# Nanobody variants against a DUF190 domain-containing protein

The target is a DUF190 domain-containing protein from Bacteroidota.

Target sequence: MLQAQIYIDKDDLFQAKPLYEFIMQFLVQNNIKGATAFTGIMGFGINQRIKRPNQIFSFDDPPMMITFIDEDEKVRTVLKMLRDKYKGGLIITNSVDQIDA

Starting nanobody, numbered sequentially along the chain: QWQLVESGGGLVQAGGSLRLSCTASGFTFSENAMAWYRQTAGNEREWVAFIQSDGDTYEAKSVKGRFTISRDNAKNTVYLQMNSLKPEDTAVYYCATFLVNPGGDSTWHWGQGTPVTVSS

Every structure and binding outcome here is a computed prediction, with no measurement behind it.

Candidate 1. The changes are Phe50Asp in the binder's CDR2 and Ser106Leu in CDR3. Phe50 rests on target Met81, while Ser106 only grazes target Phe22 and Gln29. Predicted engagement is greatly reduced relative to the starting design, which remains the running best. No reliable pose emerges. Replacing an aromatic ring with a charge beside a methionine is a plausible cause, although the two changes are not separated.

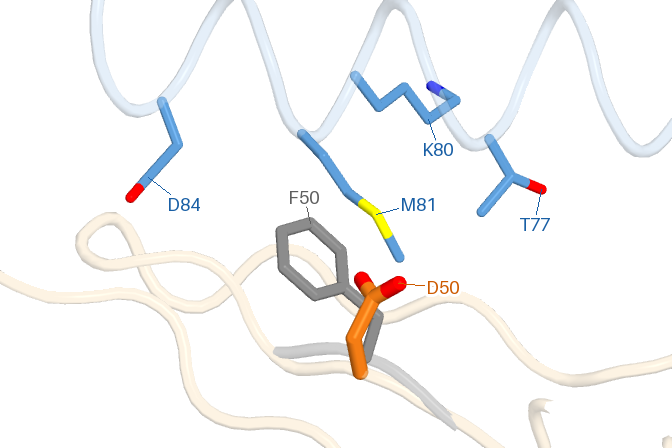
Phe50Asp overlaid on the earlier pose near target Thr77, Lys80, Met81 and Asp84, with the old side chain gray, the new one orange and target residues blue. Throughout, dashed lines are the polar contacts of just the one model drawn; the discussion ignores those that don't recur across predictions.

Candidate 2. Tyr58Asp and Trp108Lys replace two binder aromatics. Tyr58 lies against target Lys80, and Trp108 covers target Gln29, Asn30 and Met81, hydrogen-bonding to Asn30. The pair produces much weaker predicted binding. The binder cannot be placed with confidence, possibly because neither charged side chain supplies the broad packing surface of a ring.

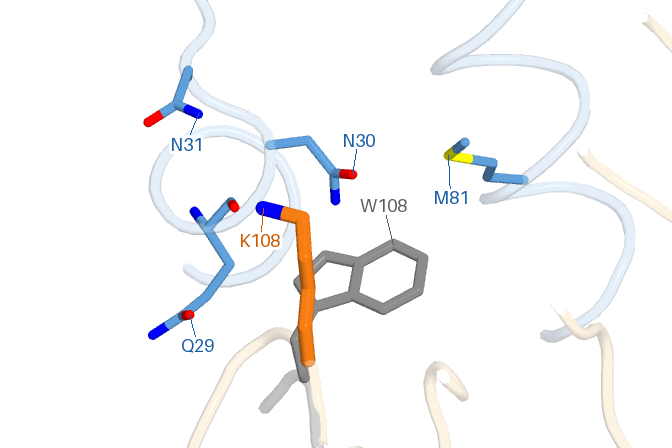
Trp108Lys overlaid on the earlier pose near target Gln29, Asn30 and Met81.

Candidate 3. Phe98Leu and Ser106Val both alter CDR3. Phe98 contacts target Phe22, Phe26, Gln29 and Lys85, and Ser106 sits at the edge of that patch. The variant's predicted affinity stays about level with the running best, and neither change is kept. Leu98 retains Phe26 and a backbone hydrogen bond to Lys85, while Val106 meets Phe22, Phe26 and Gln29, perhaps making up for the missing ring. Elsewhere, gains such as a salt bridge from binder Asp105 to target Lys17 come with losses at target Gln15, Gln29 and Met81.

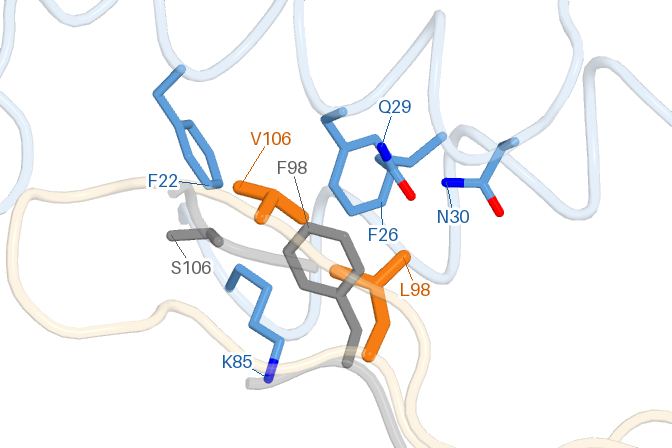
Phe98Leu and Ser106Val with target Phe22, Phe26, Gln29 and Lys85.

Candidate 4. Gln52Asp is paired with Phe98Leu. Binder Gln52 hydrogen-bonds to the backbone of target Lys80, and Phe98 occupies the aromatic patch just described. The variant is predicted to be a better binder and becomes the running best. Asp52 sits against target Asp84 despite their like charges, and Leu98 again holds target Phe26 and Lys85. Binder Asp105 pairs with target Lys17, and both Asp105 and Ser106 engage target Gln25. These CDR3 gains may outweigh the same losses seen in candidate 3, but this comparison credits neither change alone.

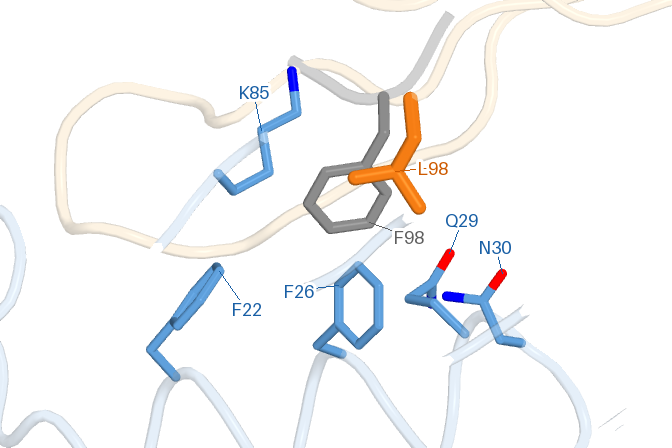
Phe98Leu with target Phe22, Phe26, Gln29 and Lys85.

Candidate 5. Asn32Tyr and Ser106Gln enlarge two polar binder residues. Asn32, in CDR1, hydrogen-bonds to target Lys85, and Ser106 now bonds to target Gln25 through both backbone and side chain. Once these changes are made, the modelled interaction is severely undermined. No dependable complex is obtained, and the longer side chains may not fit where the short ones formed hydrogen bonds.

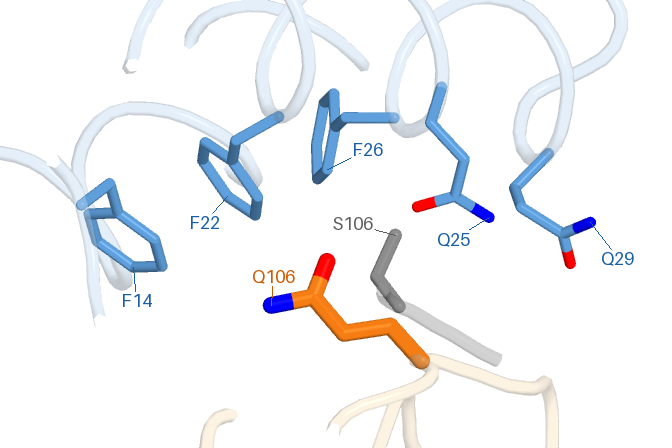
Ser106Gln overlaid on the earlier pose near target Phe22, Gln25, Phe26 and Gln29.

Candidate 6. Phe50Val is combined with Thr107Leu. Binder Phe50 leans on target Lys80 and Met81, whereas Thr107 scarcely reaches target Gln29. Computed engagement falls far below that of the running best, and the pose is uncertain. Both candidates that remove Phe50 fare badly, suggesting that its large ring matters, though each carries a second change.

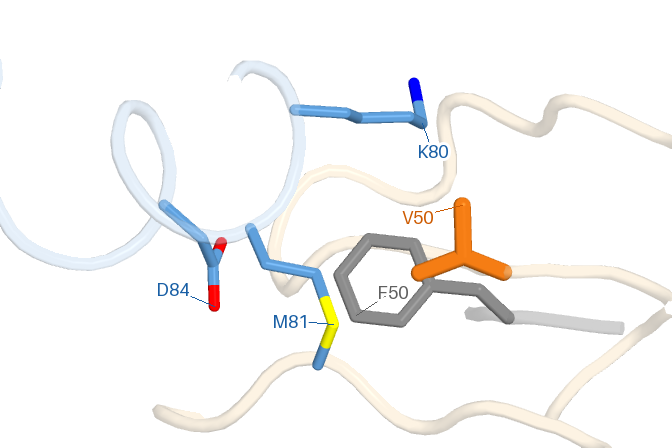
Phe50Val with target Lys80, Met81 and Asp84.

Candidate 7. Leu98Gln and Gly103Trp are made in CDR3. Leu98 contacts target Phe26 and Lys85, and Gly103 brushes target Gln15 and Lys17. The result is far weaker predicted binding, with no trustworthy pose. A polar amide may suit Phe26 poorly, or tryptophan may disturb a loop shape that glycine permits.

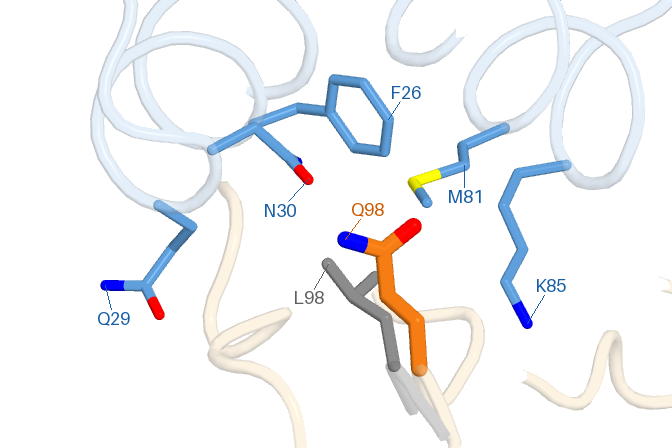
Leu98Gln overlaid on the earlier pose near target Phe26, Met81 and Lys85.

Candidate 8. Ser106Tyr alone replaces the binder serine that hydrogen-bonds to target Gln25. Expected affinity sinks far below the running best. The binder has no well-defined placement, so contacts cannot explain the drop, but the position probably lacks room for a large ring.

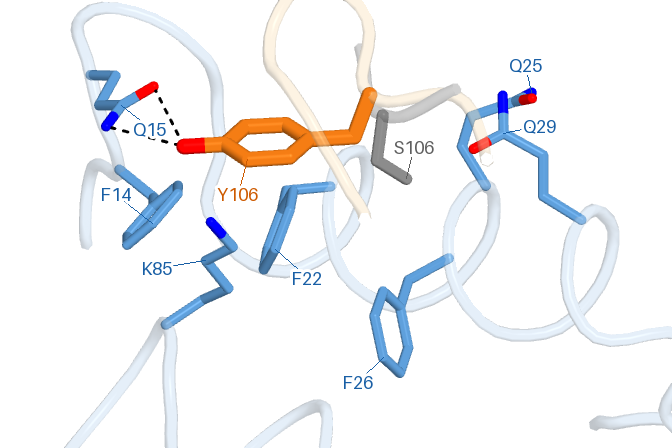
Ser106Tyr with target Phe14, Phe22, Gln25, Phe26 and Gln29.

Candidate 9. Gly104Lys accompanies Trp108Leu. Binder Gly104 lightly touches target Phe14, Gln15, Lys17, Phe22 and Gln25. Trp108 lies on target Met81 and both packs and hydrogen-bonds with target Gln29 and Asn30. The variant is modelled as a much worse binder than the running best, without a credible pose. Leucine cannot make the indole's hydrogen bonds, and lysine may be crowded or repelled near target Lys17.

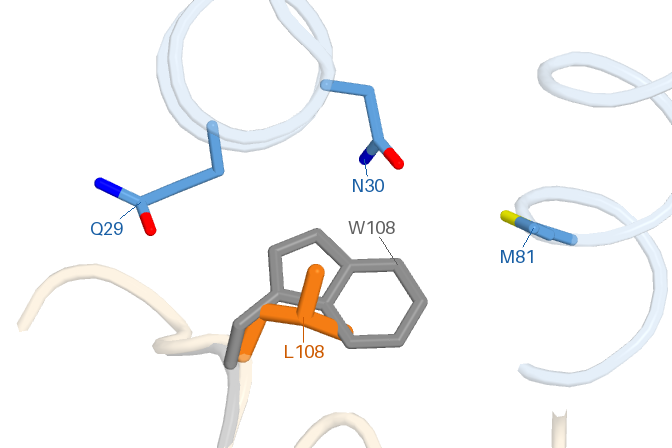
Trp108Leu overlaid on the earlier pose near target Gln29, Asn30 and Met81.

Candidate 10. Ser106Val, now by itself, removes the binder hydroxyl that bonds to target Gln25. The predicted interaction is essentially preserved, and the running best keeps serine. Val106 nestles against target Phe22, Phe26 and Gln29, apparently an even trade of hydrogen bonding for compact nonpolar contact. This variant differs from candidate 3 only by Asp52 yet matches a better design, indirectly suggesting that Gln52Asp helps.

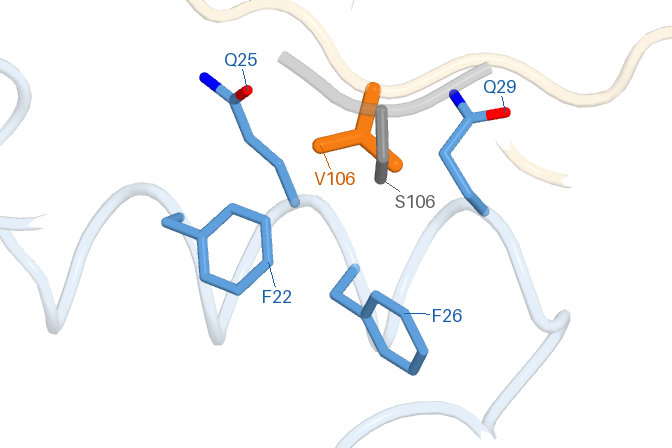
Ser106Val with target Phe22, Gln25, Phe26 and Gln29.

Candidate 11. Asn32Tyr is paired with Val100Ser. Binder Asn32 bonds to target Lys85, and Val100 sits against target Phe14 and Lys85. Predicted engagement is sharply reduced relative to the running best, and the binding geometry is unresolved. Serine would give up nonpolar contact, but Asn32Tyr also appears in candidate 5, so either change could be responsible.

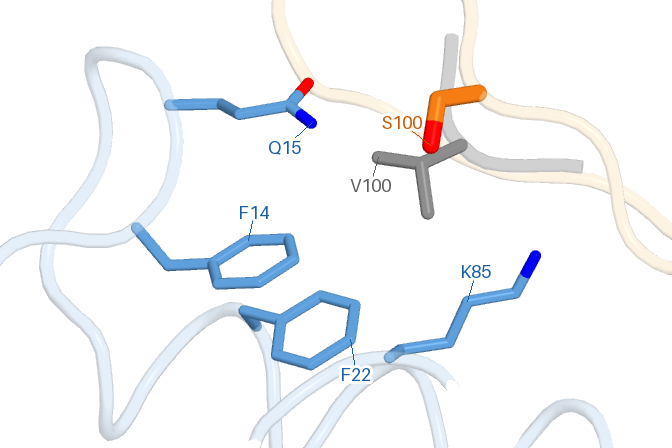
Val100Ser overlaid on the earlier pose near target Phe14, Gln15, Phe22 and Lys85.

Candidate 12. Ala35Leu lengthens a CDR1 residue that has no consistent contact with the target. It produces tighter predicted binding and is carried into the running best. Leu35 reaches target Met81, which binder Leu98 now touches too. Filling space around this methionine probably outweighs the loss of binder Ala33's packing on target Asp84 and of the side-chain hydrogen bonds from Ser106 to target Gln25 and Trp108 to target Asn30.

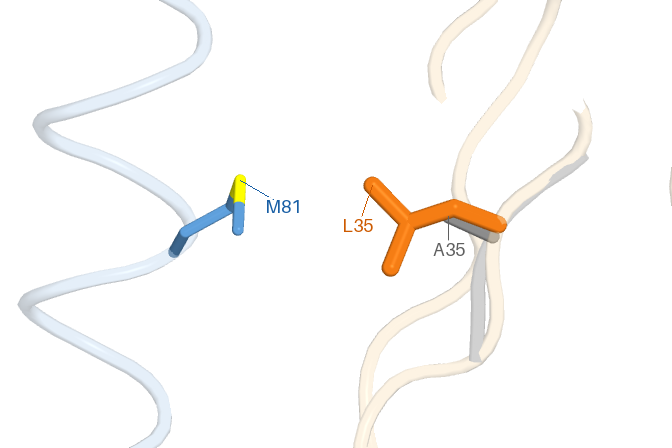
Ala35Leu with target Met81.

Candidate 13. Glu31Asn removes a negative charge from a CDR1 position in marginal contact with target Asp84. Computed affinity stays roughly level with the running best, which retains Glu31. Asn31 is just as peripheral, which probably explains why the charge matters little.

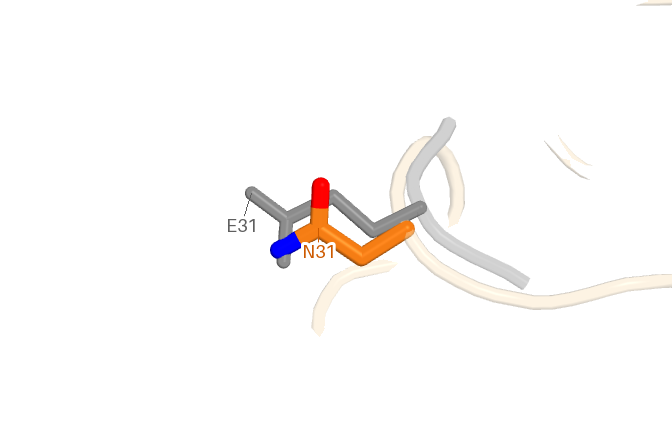
Glu31Asn, with no target residue close enough to be drawn.

Candidate 14. Trp108Leu is made alone. Binder Trp108 spans target Gln29 and Met81 and hydrogen-bonds to the Gln29 backbone. The variant is predicted to be a far worse binder than the running best and yields no reliable pose. The loss belongs to this single change, implying that a nonpolar side chain is not enough without the indole's breadth or hydrogen-bond donor.

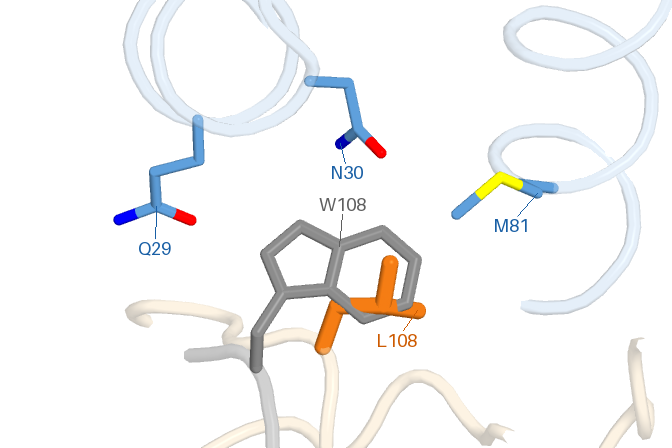
Trp108Leu with target Gln29, Asn30 and Met81.

Candidate 15. Ala33Gly removes the methyl group from a CDR1 residue whose backbone hydrogen-bonds to target Asp84. Once it is made, the modelled interaction is greatly strengthened, and the variant becomes the running best. Gly33 keeps the bond, and binder Phe50 gains contact with Asp84. Glycine may let the surfaces settle closer, although so modest a shift in contacts does not fully explain the size of the gain.

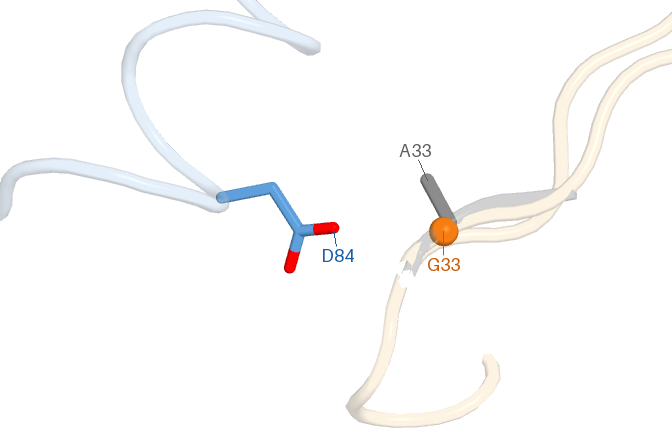
Ala33Gly with target Asp84.

Candidate 16. Asp52Ser and Tyr58Asp move a negative charge within CDR2. Asp52 abuts target Asp84, and Tyr58 lies along target Lys80. Predicted engagement is greatly reduced relative to the running best. Ser52 avoids the like-charge pairing but hardly reaches Asp84, while Asp58 stays against Lys80 and adds a salt bridge. Binder Trp108 also loses its packing on target Gln29. Better charge matching apparently fails to offset poorer packing, though the two changes cannot be judged separately.

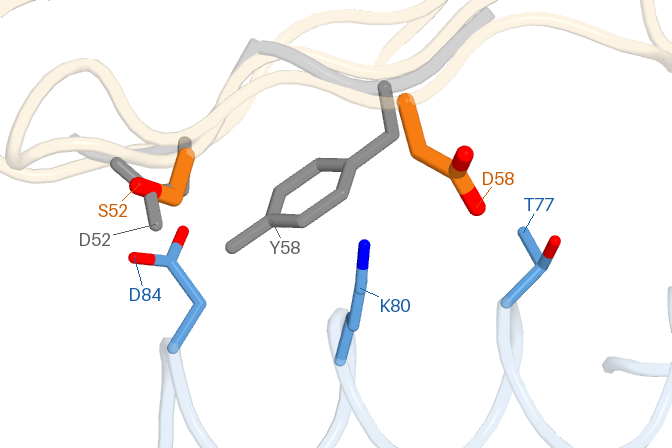
Tyr58Asp and Asp52Ser with target Thr77, Lys80 and Asp84.

Candidate 17. Ser106Val is combined with Trp108Leu. The backbone of binder Ser106 bonds to target Gln25, and Trp108 engages target Gln29 and Met81. Together the changes produce much weaker predicted binding. Val106 keeps the backbone bond and contacts target Phe22, Gln25, Phe26 and Gln29, but Leu108 only skims Gln29, and binder Asp105 loses its packing against Gln25. Given candidates 10 and 14, removal of the tryptophan is the likely cause.

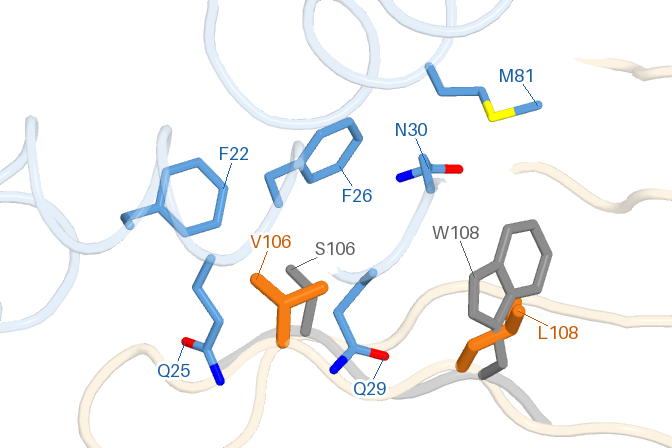
Ser106Val and Trp108Leu with target Phe22, Gln25, Phe26, Gln29 and Met81.

The best design overall is candidate 15, which carries Ala33Gly, Ala35Leu, Gln52Asp and Phe98Leu. It has a confidently modelled interface and is predicted to bind far better than the starting nanobody.

Final sequence: QWQLVESGGGLVQAGGSLRLSCTASGFTFSENGMLWYRQTAGNEREWVAFIDSDGDTYEAKSVKGRFTISRDNAKNTVYLQMNSLKPEDTAVYYCATLLVNPGGDSTWHWGQGTPVTVSS

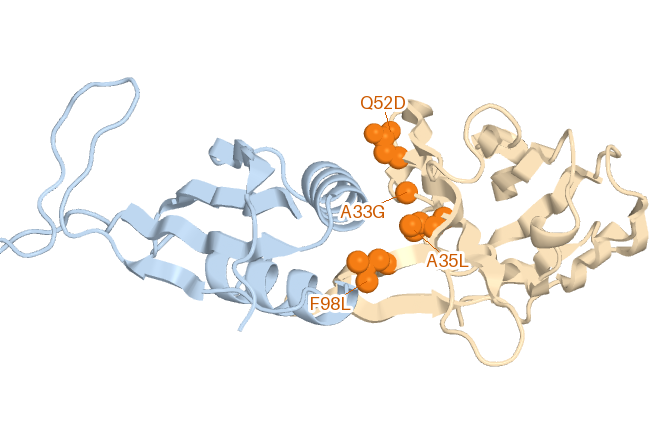
The whole final complex, with the target pale blue, the binder pale orange and side chains that differ from the start as orange spheres.

The predictions favor a binder that surrounds target Met81 with nonpolar side chains, here Leu35, Phe50, Leu98 and Trp108. The evidence is most direct for leucine over alanine at 35 and tryptophan over leucine at 108. Leu98 and Val100 extend this surface to target Phe26 and Phe14, respectively, while binder Trp47 and Tyr58 lay their rings along the target helix bearing Glu73, Thr77 and Lys80.

Around target Asp84, close fit appears to count for more than charge matching. Glycine is favored over alanine at binder position 33, Ser53 supplies hydrogen bonds, and Asp52 is accommodated despite its charge. Binder Asn32 bonds to target Lys85, and binder Asp54 and Asp105 form salt bridges with target Lys87 and Lys17. Position 106 of the binder suits a small residue, either serine or valine, and position 31 accepts glutamate or asparagine.

The clearest changes to avoid are Trp108Leu and Ser106Tyr. With less certainty, because they occur only in pairs, the predictions also disfavor removing the rings at binder positions 50 and 58, placing polar residues at 98 and 100, and adding bulk at 32, 103 or 104.